The starting design was a 125-residue nanobody set against an antibiotic biosynthesis monooxygenase from Gammaproteobacteria, with CDR3 lying along one of the target's strands.

Target: MFIVTVVFEIKPEKLQNFMTEMLLQADNSLLLEPDCHQFDVCQETDEPNRVFLYEVYSNEPAFQVHLASEHFATFSAHTHEWINEKTVNTWLRS

Starting nanobody: QVQLVESGGGSVQAGGSLRLSCAASGTISDLYAVGWFRQAPGKEREGVAALRVKSGSTYYADSVKGRFTVSLDNAKNTVYLQMNSLKPEDTALYYCAAVSYPVTSPNVFLGFDYWGQGTQVTVSA

Here is the predicted structure of the unmutated complex.
Amino acid sequence: MFIVTVVFEIKPEKLQNFMTEMLLQADNSLLLEPDCHQFDVCQETDEPNRVFLYEVYSNEPAFQVHLASEHFATFSAHTHEWINEKTVNTWLRS
Amino acid sequence: QVQLVESGGGSVQAGGSLRLSCAASGTISDLYAVGWFRQAPGKEREGVAALRVKSGSTYYADSVKGRFTVSLDNAKNTVYLQMNSLKPEDTALYYCAAVSYPVTSPNVFLGFDYWGQGTQVTVSA
Repeated sequence: MFIVTVVFEIKPEKLQNFMTEMLLQADNSLLLEPDCHQFDVCQETDEPNRVFLYEVYSNEPAFQVHLASEHFATFSAHTHEWINEKTVNTWLRS
Repeated sequence: QVQLVESGGGSVQAGGSLRLSCAASGTISDLYAVGWFRQAPGKEREGVAALRVKSGSTYYADSVKGRFTVSLDNAKNTVYLQMNSLKPEDTALYYCAAVSYPVTSPNVFLGFDYWGQGTQVTVSA
């Protein structure tokens, strides 16, 4: 399994709007990508503007399909102005 | 919102050169990073070259180091990819990409949000 973790730093005044779009993107990935197996959206307990994603794909090519998807492009277009920064890491599940 | 339009693709014989251009609708100096990607038939899209806008730092895939140069012209609001010593294996659809906020990752080619529609490069033997 190919694992992707993302941490977003979101503008406080846009947090609710971002969470709406992020949860929709999570649902779209699970429904529309056969090789996306898990997509968790979490908020840090004391800093809700820090949003953590835990994403599980069959392999790295499946993650490339996600990045090329129309729903990912739509999410990016809607949310880019609300993001202060993003950290992305990739992992192989032993 | 940033829109990206590539141009300068075409057909060339091995050993030749091409320069790709990427026109941006927003101000390039406001971007965090810009880059070039390519996708050959039956292969995954791969990172080719990237540039950090503020620092001017450049990054290249091993397969193109010494042959390709990414550059930025703020006055023309344009990103370039100079491709020299072209090989048949460089044949691909080439995409310009950008991101407007800081991204941290172990792979410089991760985290791009905006994508052009691509320009075809064909290198014949």

Numbering is sequential along each chain, not by an antibody scheme. All structures and outcomes here were computed, and no affinity was measured.

The binder's Pro102 and Thr104 paired backbone to backbone with target Lys86 and Val88. Binder Tyr101 rested on target Ile83, Glu85 and Lys86, and binder Asp113 formed a salt bridge with that lysine. On a neighbouring target helix, His80 met the binder's Tyr114. This design was the first baseline.

## Design 1

Asp113→Asn + Tyr114→Ile was predicted to be deleterious. Neutral Asn113 gave up the salt bridge to target Lys86, while Ile114 lost the tyrosine's packing and hydrogen bond with target His80. Either loss could have mattered, and the baseline stayed.

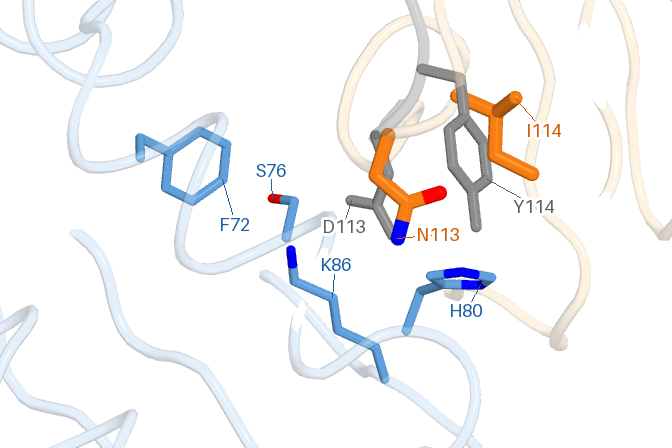
Asp113→Asn + Tyr114→Ile near target Ser76, His80 and Lys86, with old side chains gray, new ones orange and target residues blue. Each close-up shows one of several predicted models, with close polar atoms joined by dashes; a bond that most other predictions lack is treated as absent in the text.

## Design 2

Ser100→Lys came out as deleterious in the prediction. The serine had only grazed target His80, whereas lysine made a salt bridge with target Glu81. However, binder Val103 and Ser105 lost packing against the strand, suggesting that the new charge pair cost the loop some of its fit.

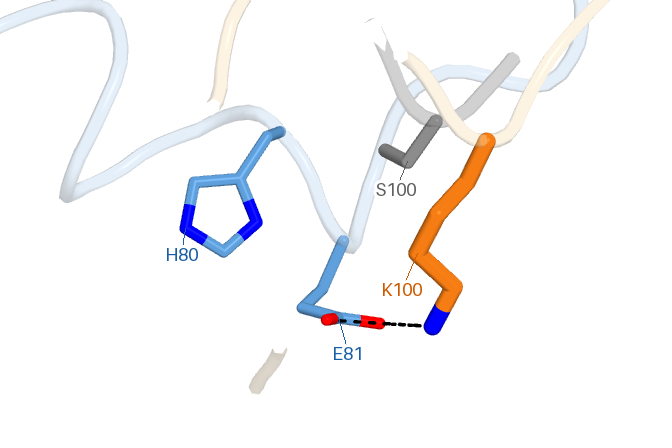
Ser100→Lys beside target His80 and Glu81.

## Design 3

Ala33→Ser + Pro106→Tyr was predicted to be beneficial and became the baseline. Tyr106 kept the proline's contact with target Asn89 and added hydrogen bonds to target Thr90, including its backbone. Binder Ser105 also gained a hydrogen bond to the backbone of target Val88. Position 33, in CDR1, made no lasting contact either way, so the tyrosine seemed the likelier contributor, though it was not tested alone.

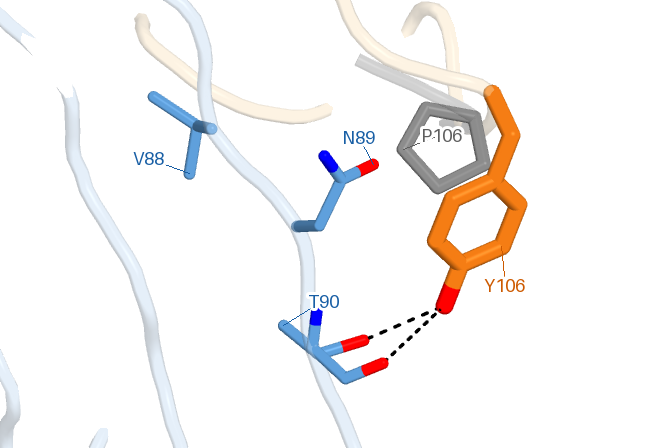
Pro106→Tyr beside target Val88, Asn89 and Thr90.

## Design 4

For Ser105→Trp + Tyr106→Leu, the prediction was strongly deleterious. Trp105 lost the serine's hydrogen bond to target Val88 and found no stable contact in its place. Leu106 still touched target Asn89 but had no hydroxyl to offer Thr90. Bulk apparently made a poor replacement for polar contacts here.

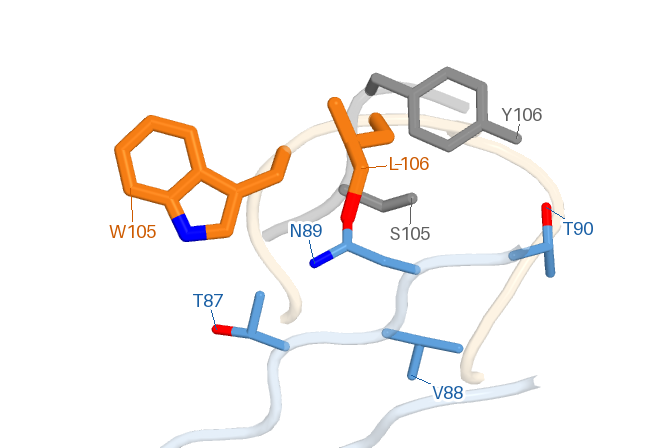
Ser105→Trp + Tyr106→Leu along target Thr87 to Thr90.

## Design 5

Pro102→Lys was predicted to be deleterious. The backbone hydrogen bond to target Lys86 survived, and the lysine lay against target Glu85 without forming a salt bridge. More distant contacts faded, including binder Leu110 on target Thr90. Proline restricts the backbone, so its removal may have loosened the loop.

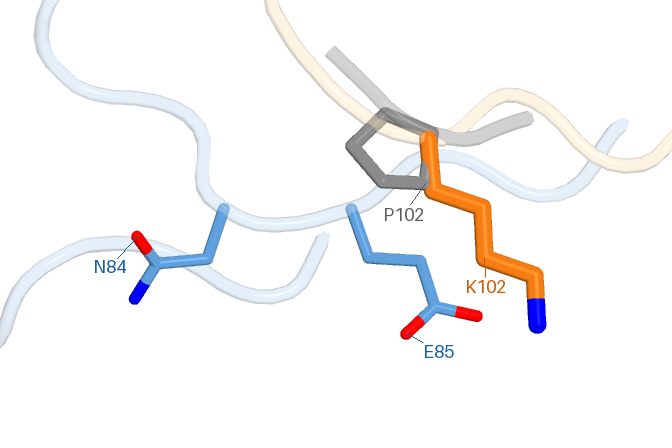
Pro102→Lys beside target Asn84 and Glu85.

## Design 6

Ser100→Pro + Tyr106→Pro, predicted to be beneficial, gave a new baseline. Pro100 settled against target His80, and binder Tyr114 gained contact with target Ala77. The restored Pro106 only brushed the strand, so the hydrogen bonds to target Thr90 were dispensable in this setting. Closer helix packing or a stiffer loop could have compensated.

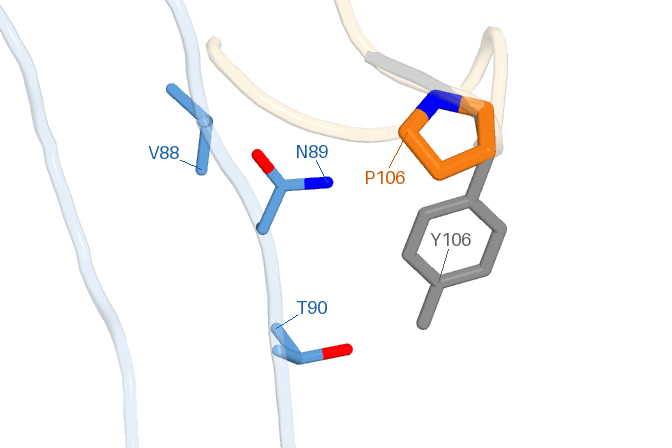
Tyr106→Pro beside target Val88, Asn89 and Thr90.

## Design 7

The modelled effect of Pro102→Ser was deleterious. Serine kept both the packing on target Glu85 and the backbone bond to Lys86, so contacts did not explain the result. With a long and a short replacement both disfavored, proline's rigidity was a plausible common factor.

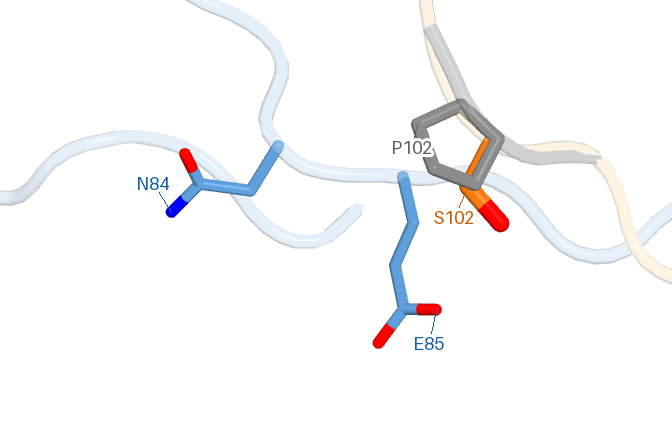
Pro102→Ser beside target Asn84 and Glu85.

## Design 8

Tyr101→Gln + Asp113→Phe was predicted to be strongly deleterious, and the binder could no longer be placed reliably. The pair removed a ring that had spanned target His80, Ile83, Glu85 and Lys86, along with the charge partner of Lys86. Weakening both side-chain contacts to that lysine was probably costly.

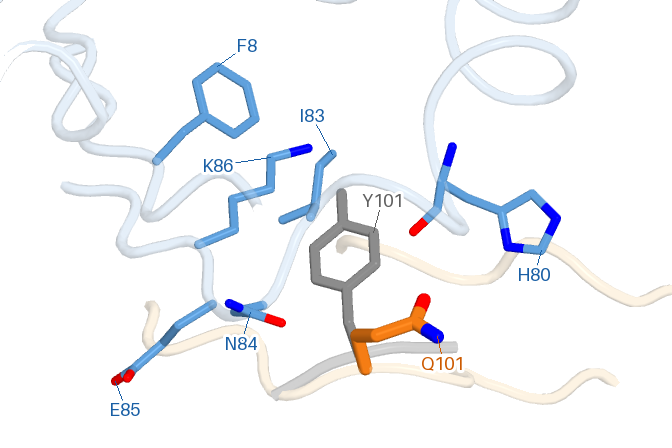
Tyr101→Gln near target His80, Ile83, Glu85 and Lys86.

## Design 9

With Tyr101→Gln + Tyr114→Arg, the predicted effect was strongly deleterious and the binding geometry uncertain. Both tyrosines had touched target His80, and Tyr114 had also covered target Ser76 and Ala77. Flexible polar chains probably replaced those flat surfaces poorly. Gln101 was shared with design 8, making it a suspect, but it never appeared alone.

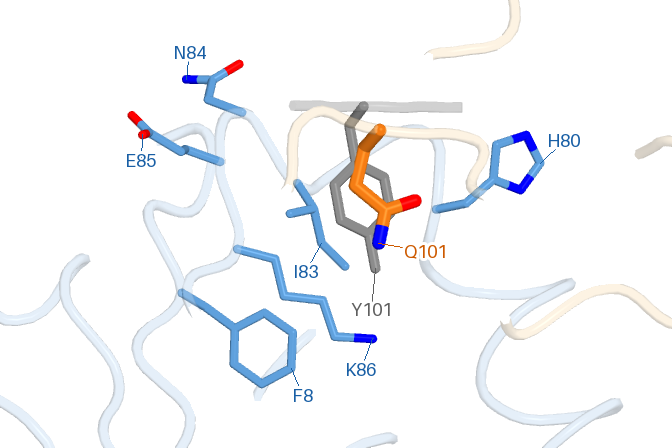
Tyr101→Gln among target Phe8, His80 and Ile83 to Lys86.

## Design 10

Pro106→His + Gly111→Gln was predicted to be strongly deleterious. His106 gained packing and a hydrogen bond at target Thr90, but Gln111 lost the glycine's backbone bond to target Lys86. Binder Tyr101 lost its hydrogen bond to that lysine too. A gain at the edge seemingly could not offset disruption at the centre.

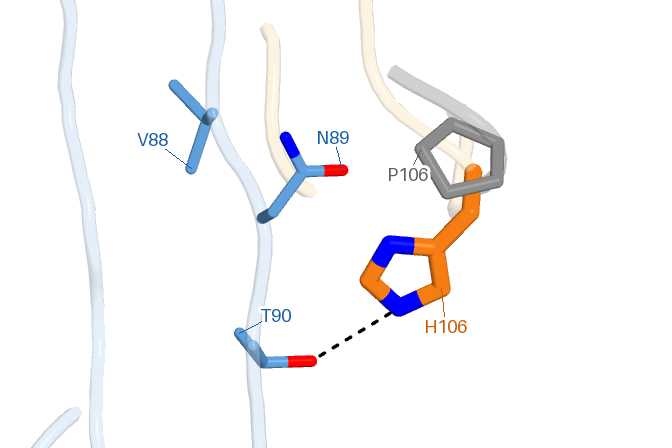
Pro106→His beside target Val88, Asn89 and Thr90.

## Design 11

Tyr114→Phe was predicted to be beneficial and was carried forward as the baseline. Removing the hydroxyl ended hydrogen bonds to target Ser76 and His80, yet the ring still covered Ser76, Ala77 and His80. The backbone of binder Asp113 also gained a hydrogen bond to Ser76. The ring appeared to be what counted, perhaps because a hydroxyl must shed water to enter an interface.

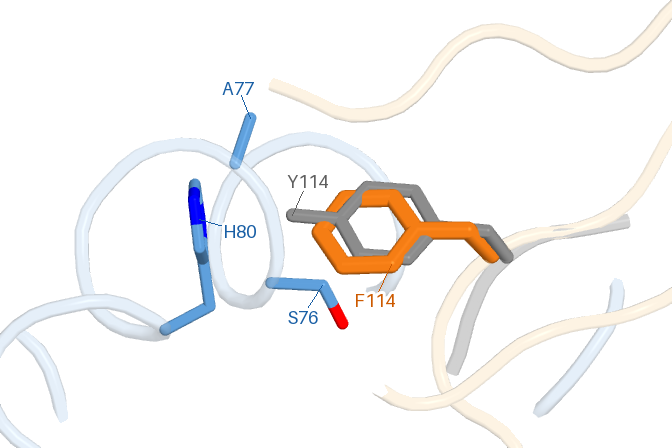
Tyr114→Phe against target Ser76, Ala77 and His80.

## Design 12

A strongly deleterious prediction followed Ser105→Leu + Phe114→Leu, with no dependable placement of the binder. Leucine lacked the serine hydroxyl that could bond to target Val88, and offered the target helix less surface than phenylalanine. The pair may have weakened the strand and helix contacts together.

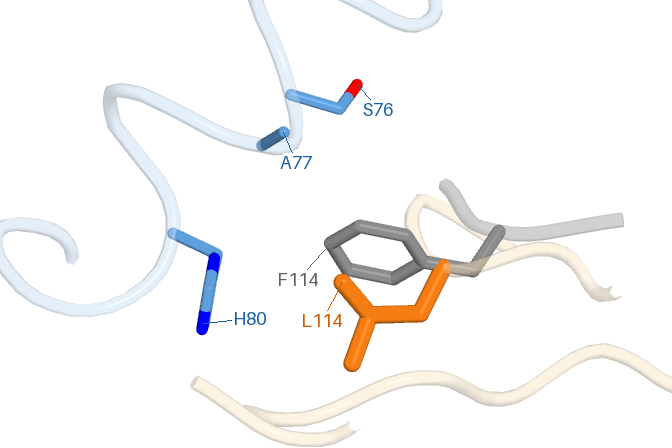
Phe114→Leu near target Ser76, Ala77 and His80.

## Design 13

Tyr101→His + Ser105→Asn was predicted to be strongly deleterious. The smaller His101 stayed on target Ile83, Glu85 and Lys86, but lost the contact with His80 and the hydrogen bond to Lys86. Asn105 touched target Val88 without bonding to its backbone. Similar chemistry seemed insufficient when side-chain length changed.

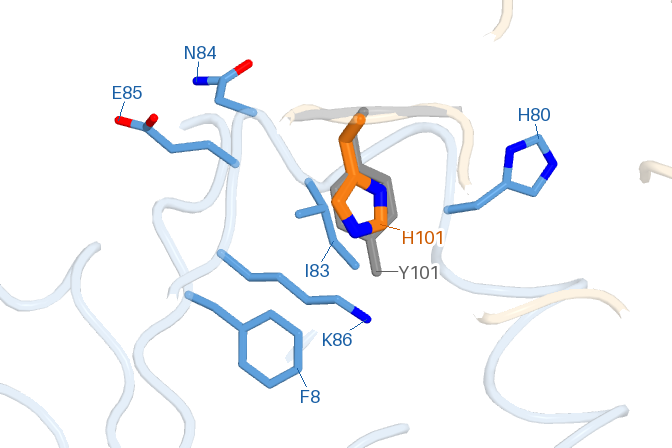
Tyr101→His near target His80, Ile83, Glu85 and Lys86.

## Design 14

Gly111→Tyr + Phe114→Ile was also strongly deleterious by prediction. Tyr111 reached target Phe63, Leu67, Phe72, Lys86 and Val88, but lost the backbone bond to Lys86. Of the helix contacts, Ile114 kept only target His80. The binder's framework residues Glu44 and Arg45 also lost contact with target Pro61 and Gln64, hinting that the nanobody had shifted.

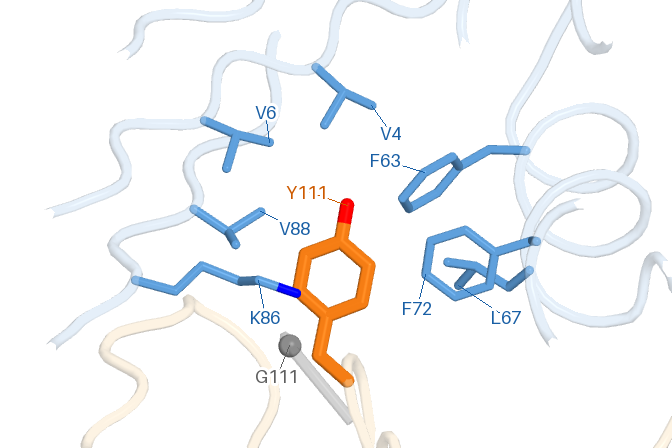
Gly111→Tyr among target Phe63, Leu67, Phe72, Lys86 and Val88.

## Design 15

Gly111→Gln + Phe114→Leu was predicted to be deleterious. As in design 10, binder positions 111 and 101 both lost hydrogen bonds to target Lys86, consistent with a side chain at 111 crowding this spot. Leu114 retained target Ser76 and His80 but missed Ala77. New framework contacts did not make up the difference.

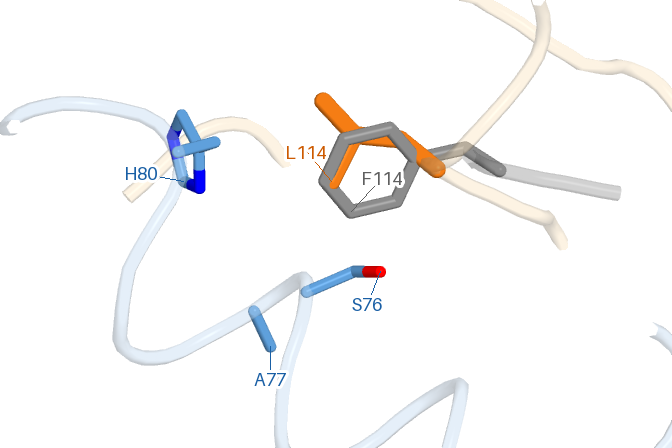
Phe114→Leu against target Ser76, Ala77 and His80.

## Design 16

On its own, Leu110→Gly was predicted to be strongly deleterious. Leucine had packed against target Val88 and Thr90, and glycine left them without that cover. Binder Tyr101 also lost its bond to target Lys86, and Pro102 its packing on target Glu85. The leucine probably both buried nonpolar surface and braced the loop.

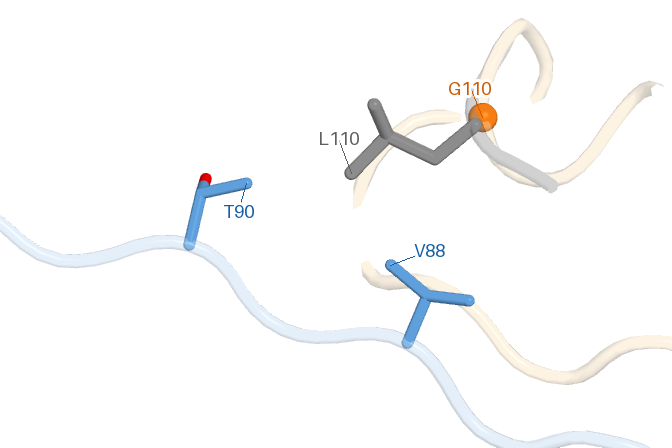
Leu110→Gly beside target Val88 and Thr90.

## Final design and the target's preferences

Design 11 was the best overall, carrying Ala33→Ser + Ser100→Pro + Tyr114→Phe relative to the start. It was predicted to be much better than the starting nanobody, with a confidently modelled interface.

Final nanobody: QVQLVESGGGSVQAGGSLRLSCAASGTISDLYSVGWFRQAPGKEREGVAALRVKSGSTYYADSVKGRFTVSLDNAKNTVYLQMNSLKPEDTALYYCAAVPYPVTSPNVFLGFDFWGQGTQVTVSA

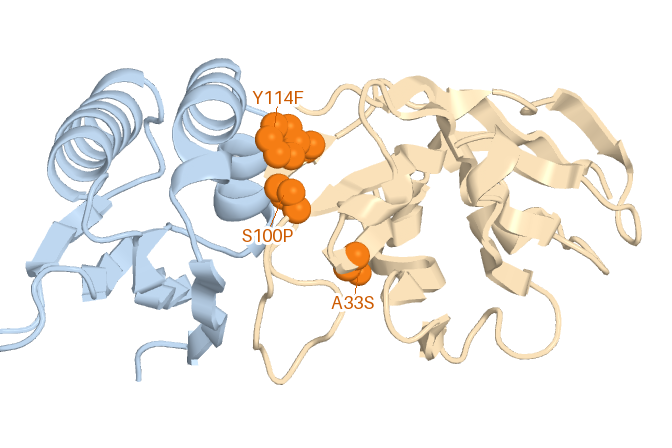
The final complex, with the target pale blue, the binder pale orange and side chains that differ from the start as orange spheres.

The predictions favored a CDR3 paired with the target strand at Lys86 and Val88 through binder Pro102 and Thr104. Single substitutions supported proline at 102, a hydrophobic side chain at 110, and phenylalanine over tyrosine at 114, against target Ser76, Ala77 and His80.

Paired substitutions suggested, less firmly, keeping Tyr101, Gly111 and an acidic residue at 113 around target Lys86, a small hydroxyl at 105 beside target Val88, and Pro100 against target His80. Position 106 looked more tolerant.

The predictions argued against lysine at 100, larger residues at 105 or 111, and non-aromatic residues at 114. Above all, they disfavored adding contacts at the expense of those holding the target's Lys86 and Val88.